Reading a minibinder's interface with HypA, one swap at a time

The target is HypA, a bacterial maturation factor that helps deliver nickel to hydrogenase.

Target sequence: MSLAMNIVEIATQNGLAENAGKINMVELEIGSLAGVMVEALTFCFEAATKGTLAEGAALQINDVQAKAKCTKCGTLFFIQSHFDDCPDCGNPAAEIIQGMDLKIISITVDE

Starting binder, 74 residues: PSREEIRRLVEELRERAERSYEEHGGRDERAYMAFEKAGNPADMLEFLLTLEGFTEEEYQRMADMARRGLREVQ

Computed backbone of the complex, before any changes:
Amino acid sequence: MSLAMNIVEIATQNGLAENAGKINMVELEIGSLAGVMVEALTFCFEAATKGTLAEGAALQINDVQAKAKCTKCGTLFFIQSHFDDCPDCGNPAAEIIQGMDLKIISITVDE
Amino acid sequence: PSREEIRRLVEELRERAERSYEEHGGRDERAYMAFEKAGNPADMLEFLLTLEGFTEEEYQRMADMARRGLREVQ
Repeated sequence: MSLAMNIVEIATQNGLAENAGKINMVELEIGSLAGVMVEALTFCFEAATKGTLAEGAALQINDVQAKAKCTKCGTLFFIQSHFDDCPDCGNPAAEIIQGMDLKIISITVDE
Repeated sequence: PSREEIRRLVEELRERAERSYEEHGGRDERAYMAFEKAGNPADMLEFLLTLEGFTEEEYQRMADMARRGLREVQ
């Protein structure tokens, strides 16, 4: 099942739990290293919402830049790929502490 | 572009993702996560291919997305 279908399913379930007749917006937070192609996700969301409570809902996407901590010297740095070295000491082992996830932040519904 | 052409691009995307993972040796978690990054576009495009009623422009966007994913896997 695609990521878009999962998002639509979660939004629909939350809308039904709130007795909403329509979902107006779904807010996402997407990390820069989450492996998500935003254009593909947007296209899939539009297709997956047809005939559901979420049809026509806006998809709001907030980008989160990935940040890592060097395992050797502890330097915090924004990381652009899984393979970047620490800018301070050159250590190739960094712990990515944010920016690897997709999260549903909020869902806006009709009353 | 035809549905079959898009399906072949999606298959190539998955194959390149697996090859990229093998070339990086699978030696750490970051290499594995890069492999997963390529798989997500393929999953989304496969979902779209289960639906009907897309316009020719929409099929072109699917092909463009697959080609972009192929460039990013390298």

The site on the target takes in the start of its chain (M1 to M5), a loop (S32 to M37), a helical stretch (E39 to A48) and another loop (Q80 to F83). All structures and binding effects described here are computed, and none is measured. Each step makes a swap in the current lead, the best binder so far, and is compared with it. Only an improvement is carried forward.

What does R30I do in the binder's second helix? Result: it is predicted to be neutral. Arginine lies against target H82 and hydrogen-bonds to its backbone, whereas isoleucine meets target F83. The new nonpolar contact may offset the lost ones.

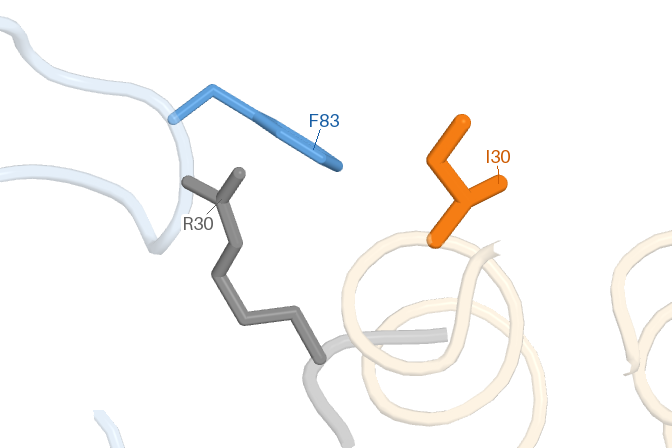
R30I near target F83, with the old binder laid onto the new pose; the old side chain is gray, the new one orange and the target's residues blue. Throughout, dashed lines are the polar contacts of just the one model drawn; the text goes by what most predictions agree on, which may be fewer bonds.

How does P41V, further along that helix, fare? Result: this design is expected to be a much stronger binder and becomes the current lead. Both residues touch target M37, and binder E29 gains a hydrogen bond to target H82. Valine restores the backbone NH that proline lacks, so a steadier helix may be the reason.

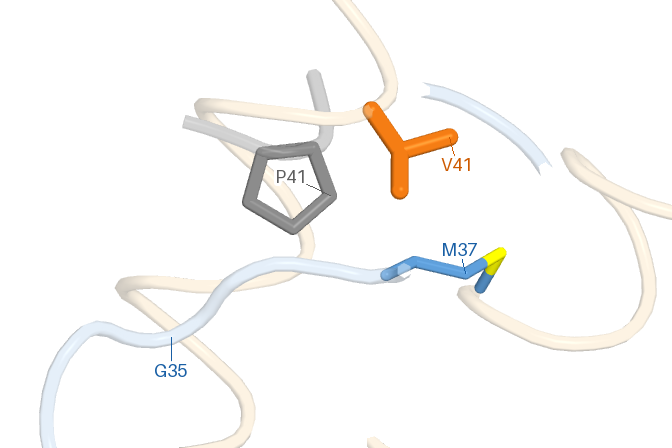
P41V with target G35 and M37.

What happens with a bigger side chain in the second helix, M33W? Result: no real change in binding is predicted. Methionine by now touches only target L33, while tryptophan also reaches A34, G35 and H82. Binder E29 loses its hydrogen bond to target H82, which may cancel the wider coverage.

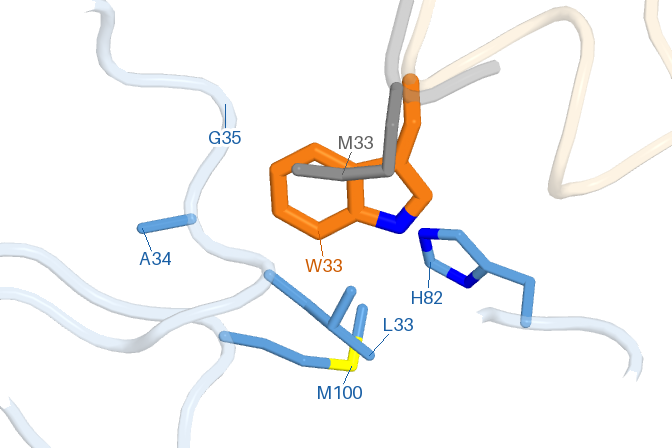
M33W with target L33, A34, G35, H82 and M100, the old binder laid onto the new pose.

And a smaller one, M33A? Result: this too is predicted to be neutral. Alanine makes no lasting contact with the target, and binder E29 comes away from target F83. With large and small residues faring alike, position 33 seems to contribute little.

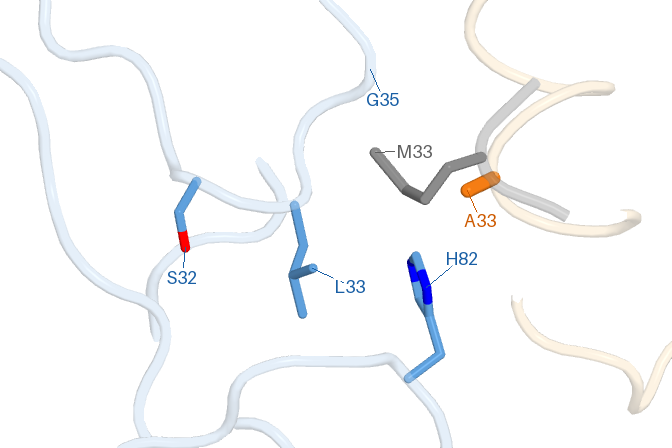
M33A with target S32, L33, G35 and H82.

What about M44D, which puts a charge in the second helix? Result: it is predicted to improve binding and is kept. Methionine sits among target L3, A40, L41 and C44. Aspartate retains C44 and hydrogen-bonds to target S2 and the backbone of L3 and A4, while binder D43 gains contact with target M1. Backbone NH groups at the start of a helix lack partners, so the carboxylate probably acts as a cap.

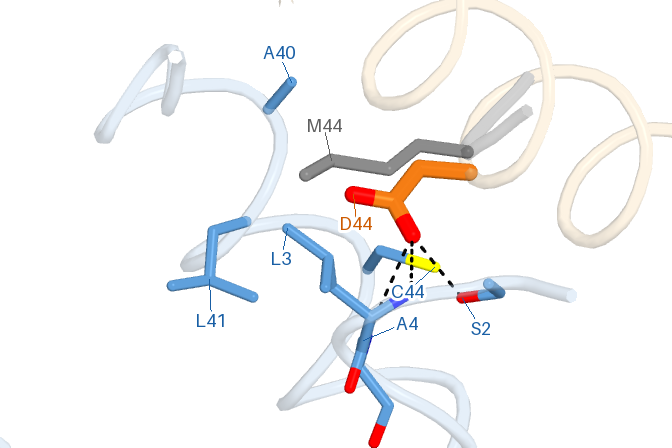
M44D with target S2, L3, A4, A40, L41 and C44.

One turn along, what follows from L48F? Result: the swap is predicted to be strongly deleterious and is dropped. Leucine rests against target F43 and C44, and phenylalanine against C44, A47 and A48. Binder F47 loses target C44 and A48, and binder K37 loses target M37. New contacts, including a salt bridge from binder E58 to target K50, do not compensate. The ring may be too bulky here, displacing its neighbour.

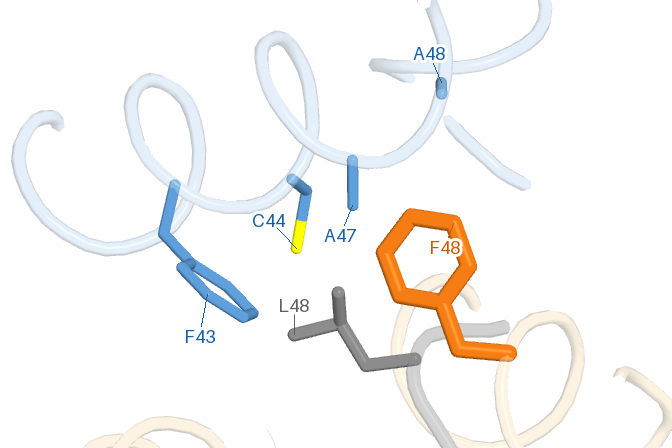
L48F with target F43, C44, A47 and A48.

How does a charge reversal in the second helix, K37E, turn out? Result: binding is expected to stay about the same. Lysine runs along target G35, V36 and M37. Glutamate keeps G35 and M37, and binder R27 picks up target F83. This stretch of the target is uncharged, which may explain the indifference.

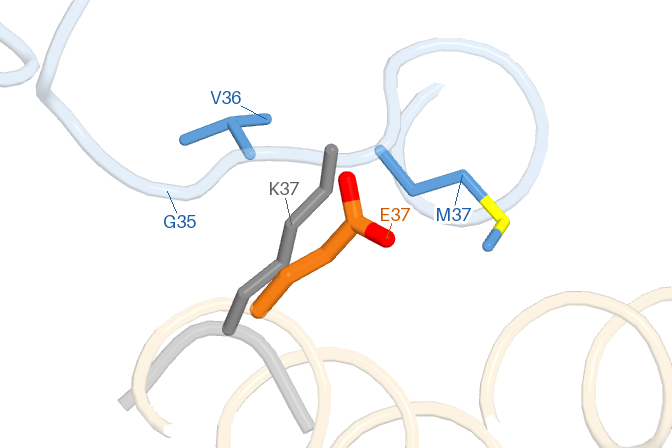
K37E with target G35, V36 and M37.

What does D28Q do in the loop before that helix? Result: it is predicted to be neutral. Either side chain only grazes target F83, so there is apparently little to gain or lose.

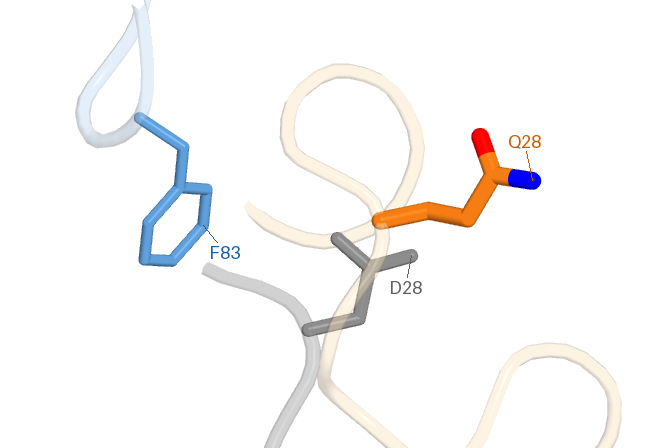
D28Q with target F83.

In the third helix, what comes of M65F? Result: the design is expected to be a stronger binder and becomes the current lead. Both residues meet target M37, E39, A40 and F43, so the contacts alone do not explain the gain. Phenylalanine may fit this mostly nonpolar patch more snugly than flexible methionine.

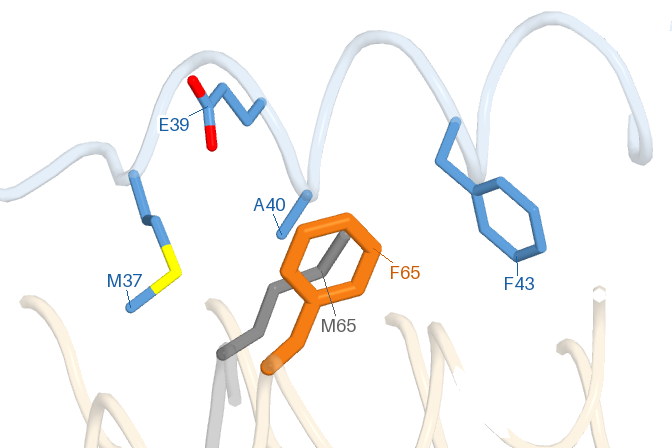
M65F with target M37, E39, A40 and F43.

Back in the second helix, what about L48V? Result: it is predicted to be beneficial and is carried forward. Valine gives up leucine's contact with target F43, keeps C44 and adds A47, while binder D44 now also leans on target L3. Phenylalanine gives up F43 as well, so size is the likelier distinction: a compact residue may let the helices sit closer.

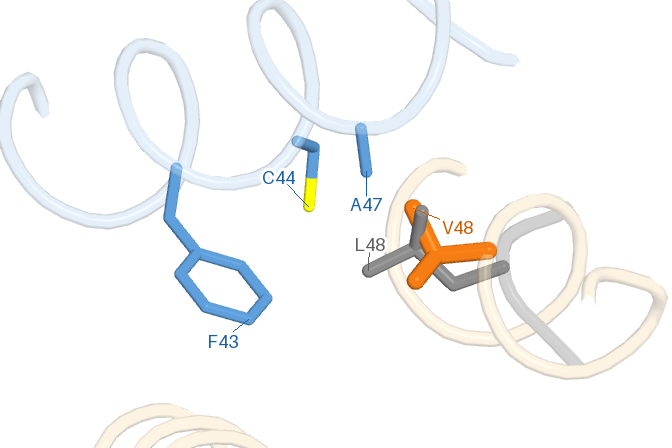
L48V with target F43, C44 and A47.

What happens next door with F47S? Result: the predicted effect on binding is negligible. Phenylalanine spans target S2, M5 and A48, while serine touches only M5. The contacts do not explain why losing the ring costs so little.

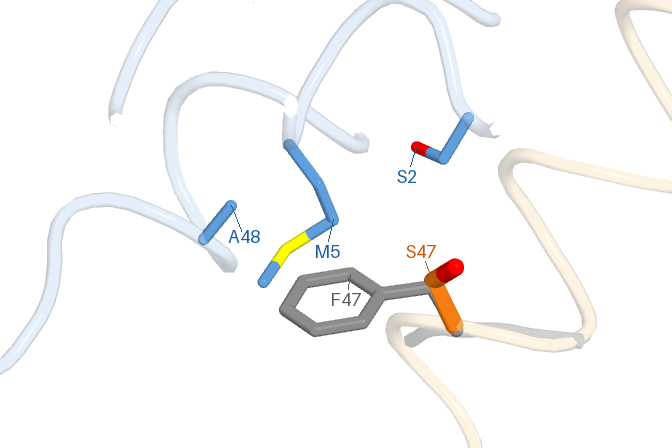
F47S with target S2, M5 and A48.

How does F65L compare in the third helix? Result: it is predicted to be neutral, so phenylalanine stays. Leucine keeps target E39, A40 and F43 but loses M37, as does binder K37. Meanwhile binder V41 reaches target A40, and salt bridges join binder E58 to target K50 and binder R61 to target E39. These may compensate, and an aromatic ring does not appear essential.

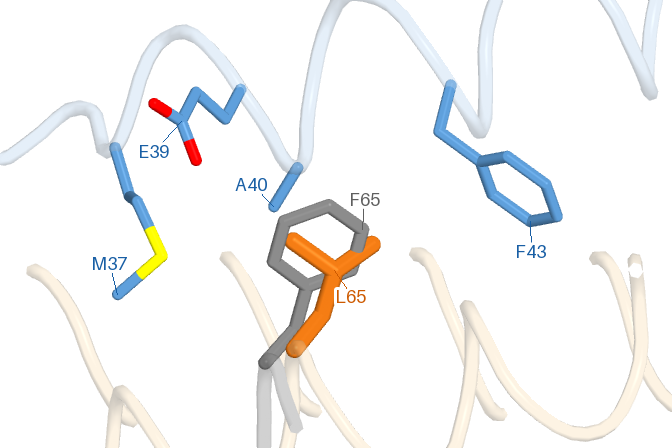
F65L with target M37, E39, A40 and F43.

One turn earlier, what does R61K do? Result: this design is expected to bind about as well as the current lead. Both residues lie against target F43, and each offers a long chain with a positive tip, so they probably serve alike.

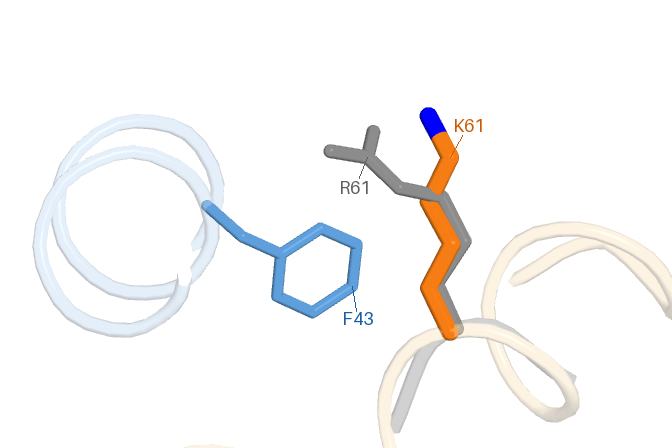
R61K with target F43.

What about Y32F, which removes a hydroxyl in the second helix? Result: the swap is predicted to leave binding essentially unchanged. Either ring rests on target H82, suggesting that the hydroxyl adds little.

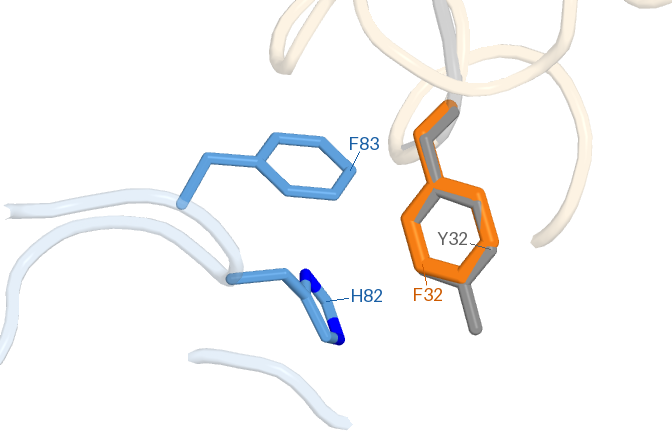
Y32F with target H82 and F83.

What follows when G69Q adds a side chain to the third helix? Result: it is predicted to be neutral. Glycine scarcely reaches target M37, whereas glutamine makes real contact. Binder K37 loses its own contact with that methionine, so one may simply replace the other.

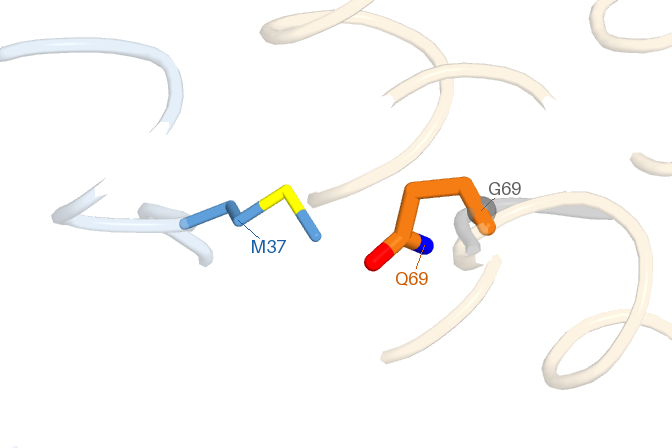
G69Q with target M37.

How does L45F fare in the second helix? Result: it is predicted neither to improve nor to impair binding. Phenylalanine settles against target C44, which leucine only brushes. Binder Y32 gains target F83 and binder F54 gains target F43, but binder K37 loses target M37. The added contacts bring no evident net benefit.

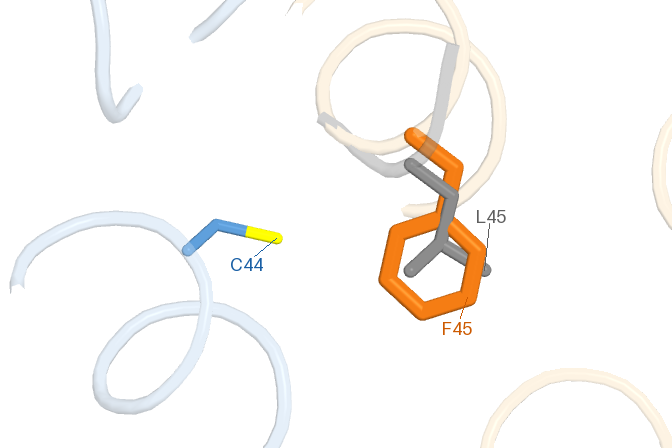
L45F with target C44.

And L51E, in the loop after that helix? Result: binding is expected to be much as before. Leucine touches target A47, while glutamate finds no stable partner. The lost contact is probably peripheral, leaving the charge free to face water.

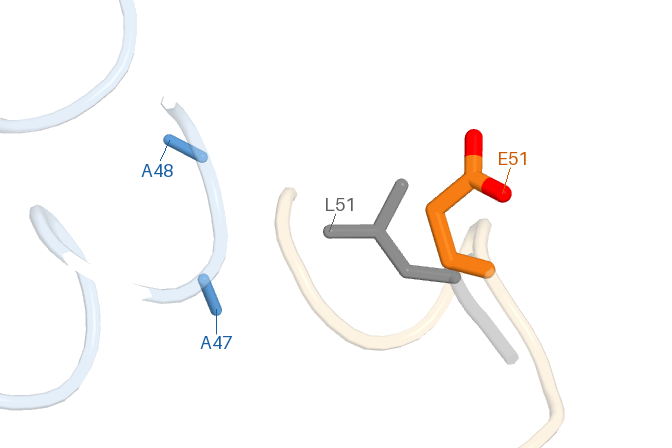
L51E with target A47 and A48.

The best design overall carries P41V, M44D, M65F and L48V. It is expected to be a much stronger binder than the starting design, and its interface is predicted with confidence.

Final sequence: PSREEIRRLVEELRERAERSYEEHGGRDERAYMAFEKAGNVADDLEFVLTLEGFTEEEYQRMADFARRGLREVQ

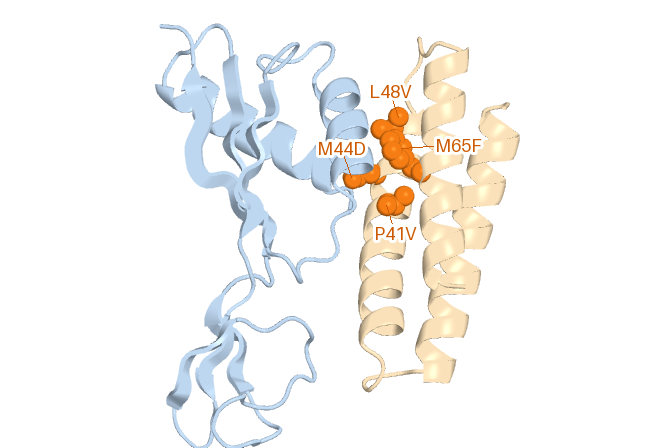
The whole final complex, with the target pale blue, the binder pale orange and the side chains that differ from the start as orange spheres.

What, then, does this target want from a binder? The predictions favor valine over proline at binder position 41, against target M37, and aspartate at 44 to hydrogen-bond with the start of the target's first helix. They favor a compact nonpolar residue at 48, facing target C44 and A47, and a sizeable one at 65, over target A40 and F43, where phenylalanine outperforms methionine and leucine does about as well as phenylalanine.

Around these positions, binder E29 hydrogen-bonds to target H82, binder N40 and D43 bond to the backbone of target G35 and M1 respectively, binder E58, R61 and M62 surround target F43, and binder R68 forms a salt bridge with target E39. Of these, only 61 is varied, and it accepts lysine. Binder positions 28, 30, 32, 33, 37, 45, 47, 51 and 69 tolerate the swaps tried, and extra contact there brings no predicted gain by itself. Above all, the predictions argue against proline at 41 and a bulky ring at 48.